Biochemist: Which surface does this 84-residue minibinder cover on its target, a DUF305 domain-containing protein from Pseudomonadota?

Target: MSDVNYMRAMIPHHSIAVLTSIQAHIRDPRVRELADDSIEAQVREIAQMKRLIAELEQNPPPQLHPTCLHGCALNQLNGLRSGT

Starting binder: QRLNDLVREVGRLVEEGRMTSRMARRFIRRLDRTRRRFRRQRRRAIRSGSASEEVRASFRRTEKRFRLLRRLLELMLEDEELNQ

Co-folded model of the target and the binder:
Amino acid sequence: MSDVNYMRAMIPHHSIAVLTSIQAHIRDPRVRELADDSIEAQVREIAQMKRLIAELEQNPPPQLHPTCLHGCALNQLNGLRSGT
Amino acid sequence: QRLNDLVREVGRLVEEGRMTSRMARRFIRRLDRTRRRFRRQRRRAIRSGSASEEVRASFRRTEKRFRLLRRLLELMLEDEELNQ
Repeated sequence: MSDVNYMRAMIPHHSIAVLTSIQAHIRDPRVRELADDSIEAQVREIAQMKRLIAELEQNPPPQLHPTCLHGCALNQLNGLRSGT
Repeated sequence: QRLNDLVREVGRLVEEGRMTSRMARRFIRRLDRTRRRFRRQRRRAIRSGSASEEVRASFRRTEKRFRLLRRLLELMLEDEELNQ
């Protein structure tokens, strides 16, 4: 849920960043190359996030894993943080 | 000029959450026409002997940006196909 929501929010931000960087008036060719490499990485990340969203929506993680139940108990103990 | 206009239009639709598969297909066709025009201009400059190494490097960077924008639009199209 949170993971999918995070990625759904990040995809349009990546898309806008790519489009902005394509339009950018960068004169130094070394800086332009760095920007284009960054664009390429962001496009790959969009593709990866879309695959992960599809996977998680089709195969949601089970909530009944025994380790998760013990982790919930530990979280109650972690309520001893200094903020309290 | 024409690439920047296309990028600006795509960016507006992405920010508004209004991109459809029909729009993405139209943008891809428009991008491909613009890319063909660019390639003709590049070929002409190279044949005439007027393209310095700096200009040739600029052509390579521009081609990369065409490729990356096309891939971004393809990713938007894939979303619509999954929802069909």

Structural biologist: A helical face. Binder helix 1 lies against target Ile16, Leu19 and Gln23, while helix 3 follows the target's acidic Asp36, Asp37 and Glu40 toward Val43, Ile46 and Lys50. All structures and binding effects here are computed, not measured.

Biochemist: Would you keep the L75I variant or drop it?

Structural biologist: Drop it; predicted binding suffers. In binder helix 3, Leu75 rests against target Ile46, Ala47 and Lys50, and its backbone hydrogen-bonds to that lysine. Isoleucine loses the bond and the Ile46 contact, perhaps because it branches closer to the backbone. The parent sequence, meaning the best design so far, stands.

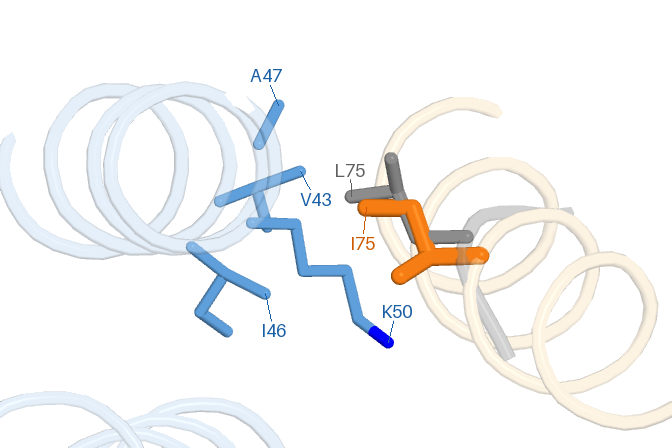
L75I, with the old side chain gray, the new one orange, and target Val43, Ile46, Ala47 and Lys50 blue. Throughout, dashed lines are the polar contacts of just the one model drawn; the text counts only contacts that most of the models share.

Biochemist: After R61Y+R65E+R67F, does the binder bind more or less avidly?

Structural biologist: Less avidly, the prediction suggests. Binder Arg65 and Arg67 lose their salt bridges to target Asp36 and Glu40, and the new Glu65 puts a negative charge beside Asp36. Binder Tyr61 gains a hydrogen bond to the backbone of target Pro29. Poorer charge matching is a plausible cause, though no replacement is isolated.

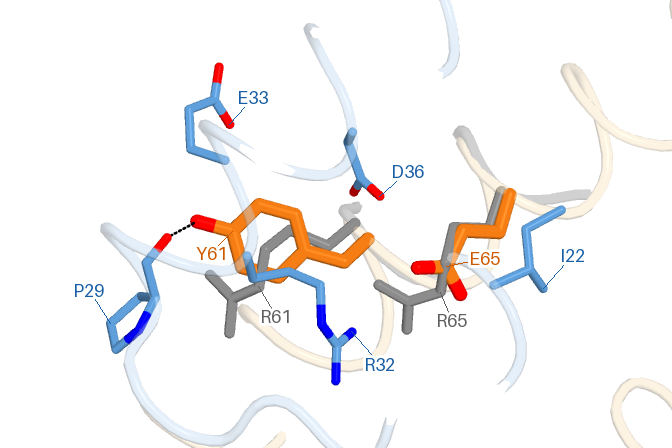
R65E and R61Y near target Ile22, Pro29, Arg32 and Asp36.

Biochemist: How would you characterise the impact of G11E on the bound state?

Structural biologist: It is predicted to be stabilised. Glycine, in binder helix 1, only grazes target Ile16 and Leu19. Glutamate lies against Leu19 and hydrogen-bonds to target Thr20 and Gln23, apparently reaching polar partners that glycine cannot. G11E joins the parent sequence.

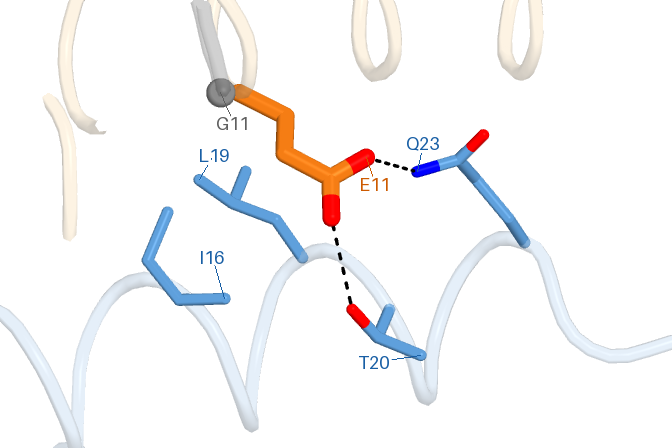
G11E beside target Ile16, Leu19, Thr20 and Gln23.

Biochemist: Is it true that E78D would leave binding unaffected?

Structural biologist: Yes, essentially unaffected in the model. Binder Glu78 only brushes target Lys50, and the shorter aspartate makes no lasting contact, so little seems to be at stake. Glutamate stays.

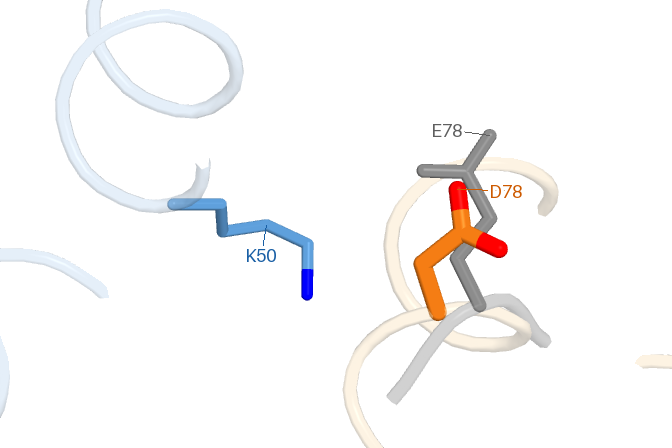
E78D near target Lys50.

Biochemist: Would you keep or drop L3M+N4Q+E81W?

Structural biologist: Either way; predicted binding doesn't shift, so the parent sequence stands. Binder position 3 still skims target Ile22, and Gln4 loosens the contact asparagine makes with target Gln23. In a binder loop, Trp81 reaches target Ile11, whereas glutamate has no regular partner. Gains and losses may cancel.

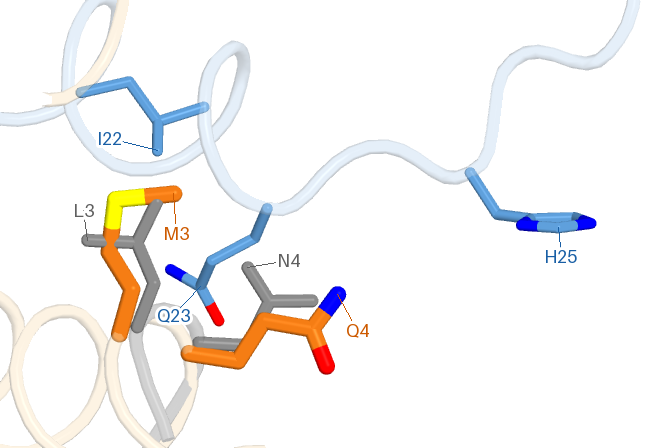
N4Q and L3M near target Ile22, Gln23 and His25.

Biochemist: Does R65M+R71N+E78K bind more or less avidly?

Structural biologist: Far less avidly, by the prediction. Binder Met65 still meets target Ile22, but gives up arginine's contact with target Arg32 and salt bridge to Asp36. Binder Asn71 scarcely reaches target Val43, where arginine rests, and binder Lys78 finds no partner. Binder Lys64 also loses its bridge to target Asp37. The long arginines probably supply both packing and charge, but the blame cannot be divided.

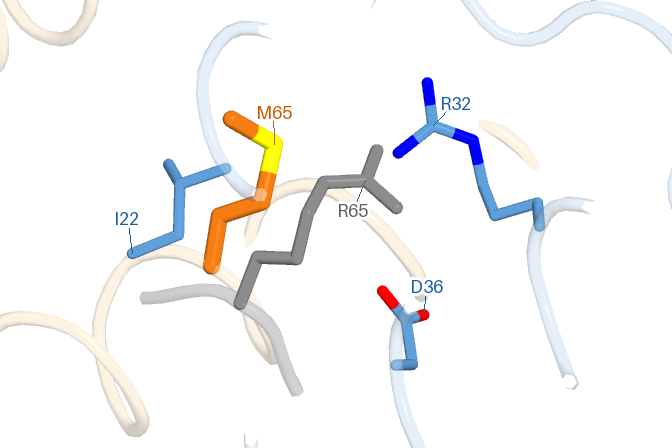
R65M beside target Ile22, Arg32 and Asp36.

Biochemist: What does R61L+L72I+E81V do to the bound state?

Structural biologist: It is strongly destabilised in the model. Binder Leu72 nestles against target Ser15, Val18 and Leu19, whereas isoleucine meets Val18 and Val43. Binder Leu61 retains contact with target Arg32, and Val81 stays unengaged, while binder Lys64 loses its bridge to target Glu40. Leucine's shape may suit position 72 better, though the accompanying replacements could contribute.

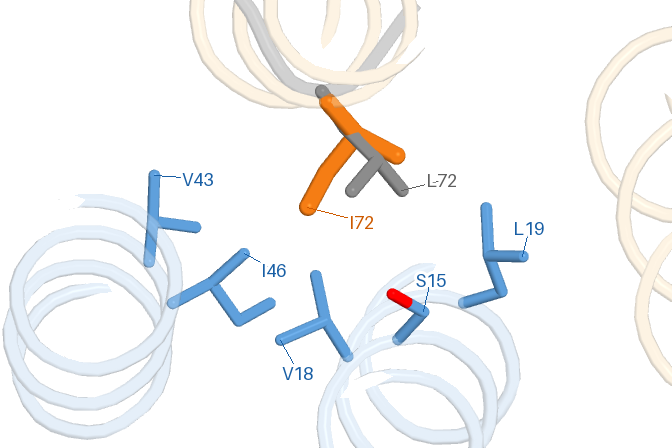
L72I among target Ser15, Val18, Leu19, Val43 and Ile46.

Biochemist: Would V7A leave binding unaffected?

Structural biologist: No, binding is expected to rise. Binder Val7 touches target Leu19 and Gln23; alanine touches Ile22 and Gln23, and binder Leu3 now settles onto Ile22 too. The smaller side chain may let helix 1 sit more snugly. V7A is carried forward.

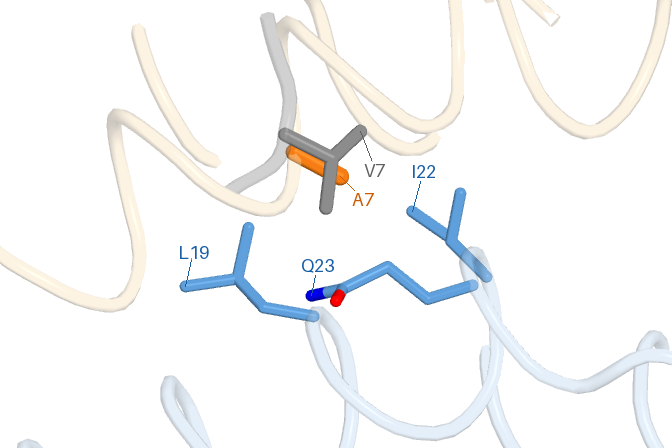
V7A beside target Leu19, Ile22 and Gln23.

Biochemist: Is F27Y one to keep or drop?

Structural biologist: Either way; computed binding holds level. This position lies in binder helix 2, where neither ring engages the target consistently, so the added hydroxyl has no evident role. Phenylalanine stays.

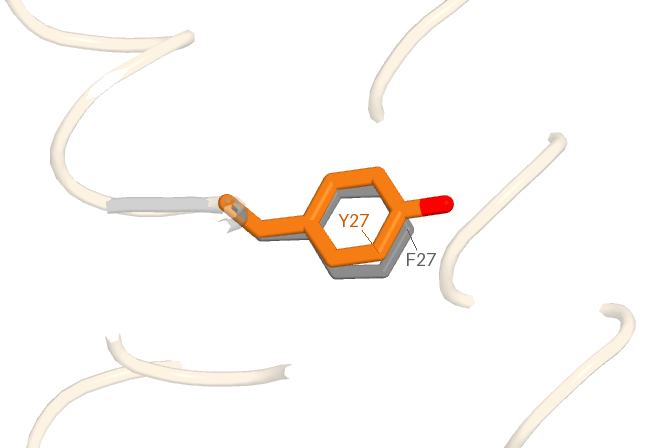
F27Y, with no target residue close enough to draw.

Biochemist: After N4H, is binding more or less avid?

Structural biologist: Apparently neither; predicted binding looks unchanged. Binder Asn4 hydrogen-bonds to the backbone of target Gln23, and histidine to that of Ile22, with both leaning on Gln23. That looks like an even trade, despite some added packing elsewhere, and asparagine remains.

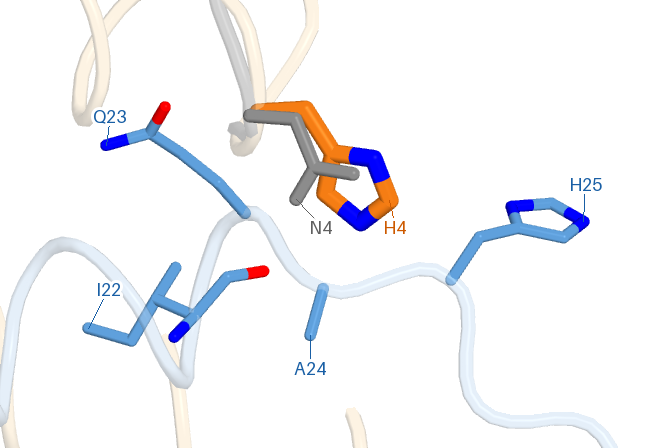
N4H near target Ile22, Gln23, Ala24 and His25.

Biochemist: How does E15Y affect the bound state?

Structural biologist: The modelled stability is unaltered. Binder Glu15 lies against target Ile16, which tyrosine only grazes. A larger ring near a hydrophobic residue need not pack better, and this one is not adopted.

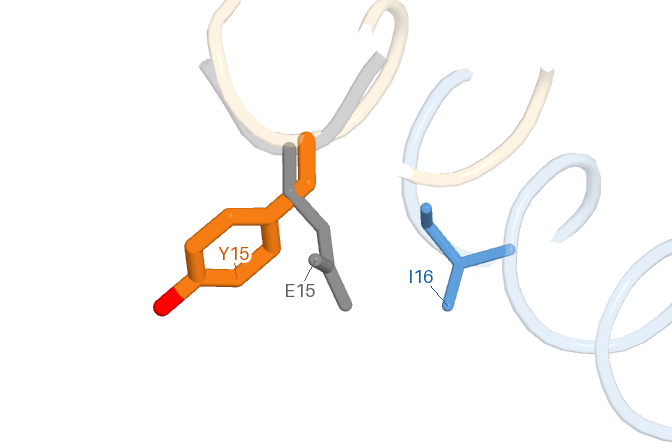
E15Y beside target Ile16.

Biochemist: Is it true that L69M would leave binding unaffected?

Structural biologist: Yes, essentially, as computed. Binder Leu69 contacts target Ile22, and the flexible methionine reaches Leu19 as well. The extra contact brings no clear advantage, so leucine stays.

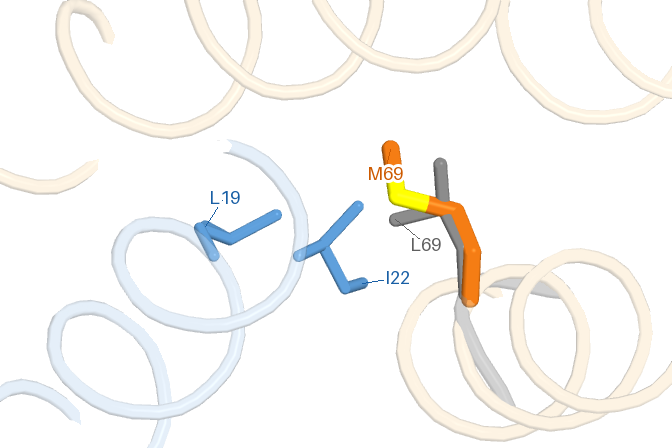
L69M beside target Leu19 and Ile22.

Biochemist: Would you keep V14T+L75Y+D79N or drop it?

Structural biologist: Drop it; binding is predicted to suffer. Binder Thr14 preserves valine's contact with target Ile16, and position 79 still only skims target Lys50. Binder Tyr75 adds target Val43 to leucine's contacts but loses the backbone hydrogen bond to Lys50. L75I loses that bond too, suggesting it matters, although tyrosine's effect is not isolated here.

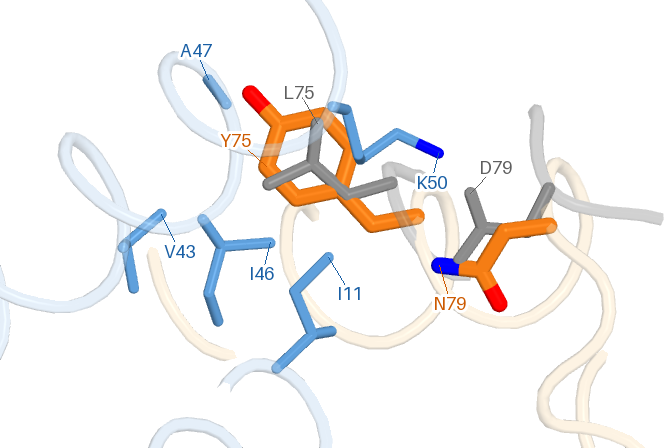
L75Y and D79N near target Val43, Ile46, Ala47 and Lys50.

Biochemist: Does R8Y make binding more or less avid?

Structural biologist: Neither, the model suggests. Arginine and tyrosine at binder position 8 both make only glancing contact with target Gln23, as suits a peripheral site. The parent sequence retains arginine.

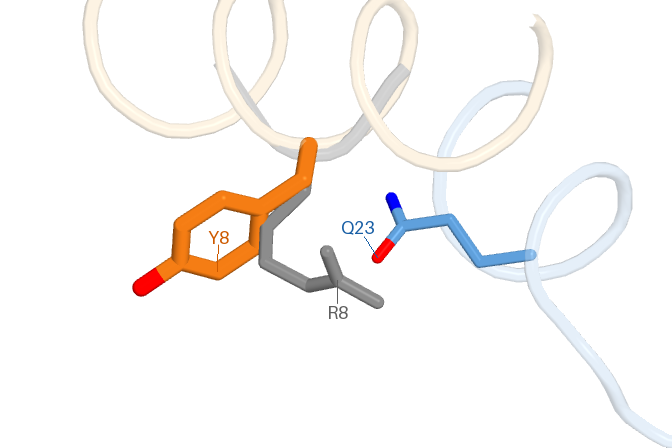
R8Y near target Gln23.

Biochemist: How would you characterise the bound state with R61H?

Structural biologist: Its predicted stability is unaltered. Histidine rests on target Pro29 and Arg32 just as binder Arg61 does, so that contact seems not to require a full positive charge. Arginine stays.

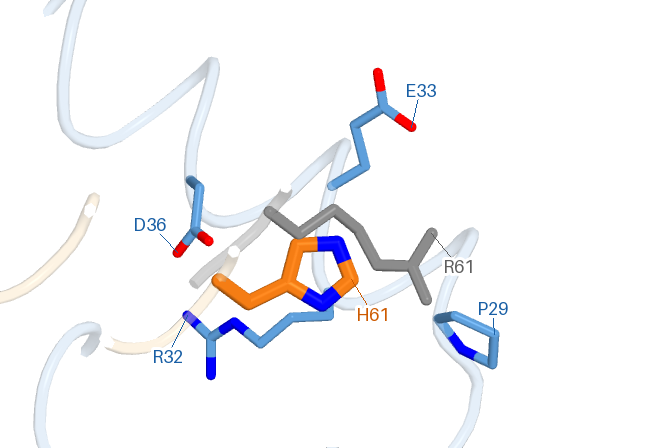
R61H near target Pro29, Arg32, Glu33 and Asp36.

Biochemist: Would E11W leave binding unaffected?

Structural biologist: Yes, expected binding is about the same. Tryptophan keeps glutamate's contact with target Leu19 and hydrogen bond to Thr20, exchanging the Gln23 bond for packing against Ile16. Binder Asn4 gains bonds to the target backbone, while binder Glu15 and Leu69 lose contacts. These shifts may balance; glutamate remains.

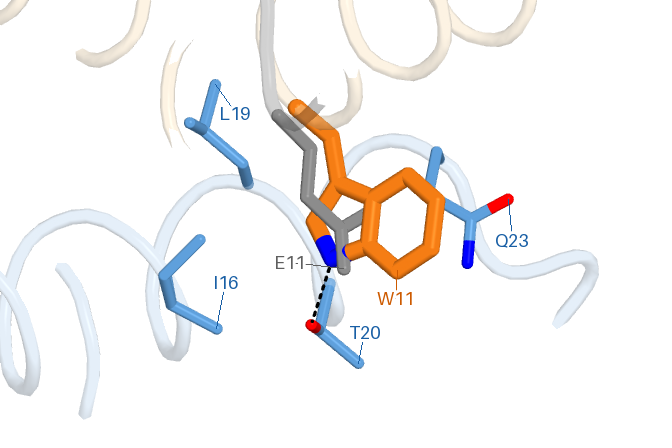
E11W beside target Ile16, Leu19, Thr20 and Gln23.

Biochemist: Would you keep or drop K64R+F66Y+L77A?

Structural biologist: Keep it; predicted binding improves. Binder Lys64 forms salt bridges with target Asp37 and Glu40, and arginine's broad guanidinium group extends that network to Glu33. Binder positions 66 and 77 have no lasting target contact before or after, making arginine the likeliest contributor, though that is unproven. All three enter the parent sequence, despite binder Glu81 now approaching the like-charged target Glu57.

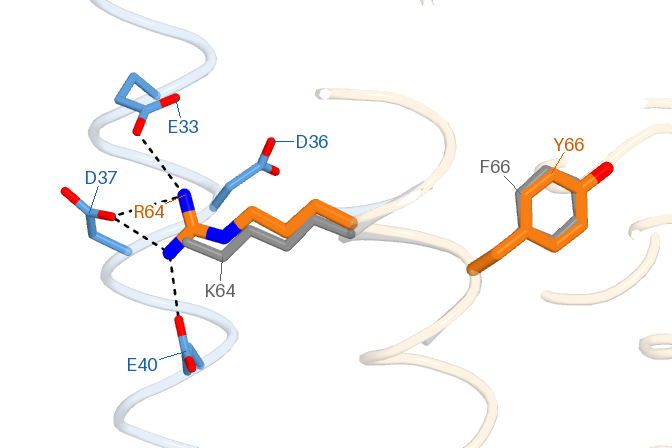
K64R and F66Y with target Glu33, Asp36, Asp37 and Glu40.

Biochemist: After A7Y, does the binder bind more or less avidly?

Structural biologist: Far less avidly, in the prediction. Tyrosine touches target Ile22 and Gln23 as alanine does, but binder Leu3 and Asn4 lose their hold on those residues, and binder Arg65 stops packing against target Arg32. The bulky ring probably pushes its neighbours away, consistent with alanine outperforming valine.

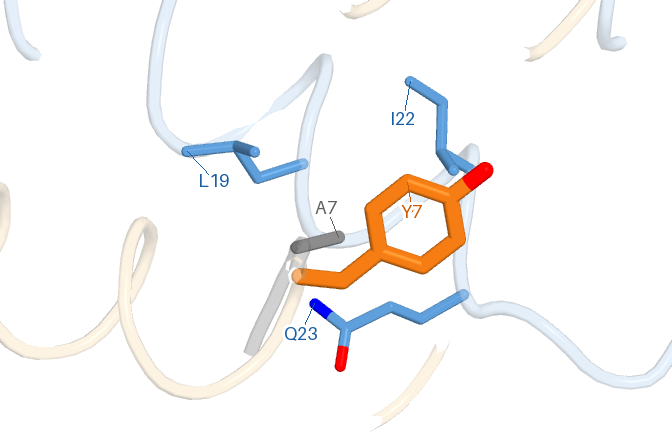
A7Y beside target Leu19, Ile22 and Gln23.

Biochemist: What is the impact of R8H+E11V+R61Y on the bound state?

Structural biologist: It is predicted to be destabilised. Binder Val11 meets target Ile16 and Leu19 but cannot make glutamate's hydrogen bonds to Thr20 and Gln23. Binder position 8 stays peripheral. Binder Tyr61 trades target Pro29 for Asp36, while binder Arg65 loses packing against target Arg32 and Asp36. Either the missing bonds or the disturbed arginine could be responsible.

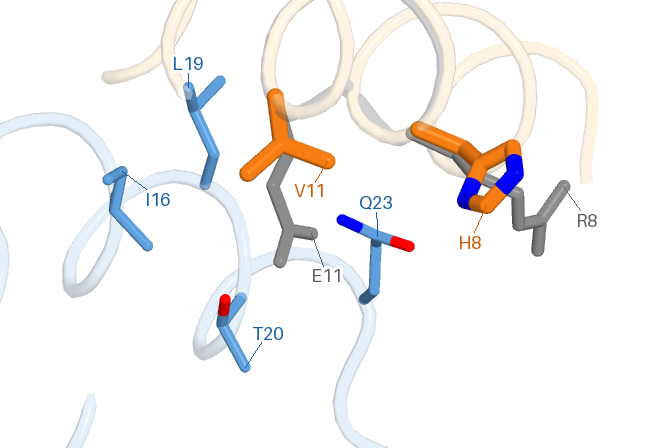
E11V and R8H near target Ile16, Leu19, Thr20 and Gln23.

Biochemist: Which design comes out best overall?

Structural biologist: The one carrying V7A+G11E+K64R+F66Y+L77A. Its predicted binding is far better than the starting binder's, and its interface is modelled with confidence.

Final binder: QRLNDLAREVERLVEEGRMTSRMARRFIRRLDRTRRRFRRQRRRAIRSGSASEEVRASFRRTERRYRLLRRLLELMAEDEELNQ

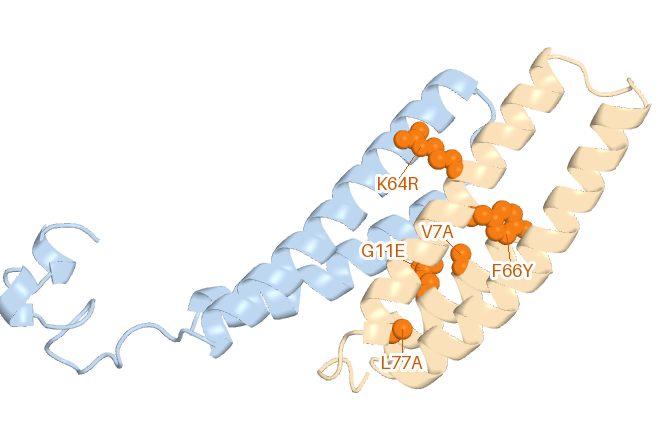
The final complex, with the target pale blue, the binder pale orange and side chains that differ from the start as orange spheres.

Biochemist: What does this target want from a binder?

Structural biologist: On binder helix 1, the predictions favor a small residue at position 7, against target Ile22 and Gln23. At position 11 they favor a side chain that covers target Leu19 and hydrogen-bonds to Thr20, as glutamate and tryptophan both do.

On helix 3, they favor arginines at 64, 65 and 67 facing the target's acidic stretch, a long side chain at 71 over target Val43, and leucines at 72 and 75 against the hydrophobic surface. Of those, only position 75 has support from a lone replacement. Binder Leu68 also sits in the interface, against target Ile39 and Glu40, but is never varied.

Binder positions 4, 8, 15, 27, 61, 69 and 78 tolerate the single replacements tried. The predictions argue against bulk at 7 and isoleucine at 75 and, more tentatively, against isoleucine at 72, losing hydrogen bonding at 11, or removing the positive charge opposite target Asp36.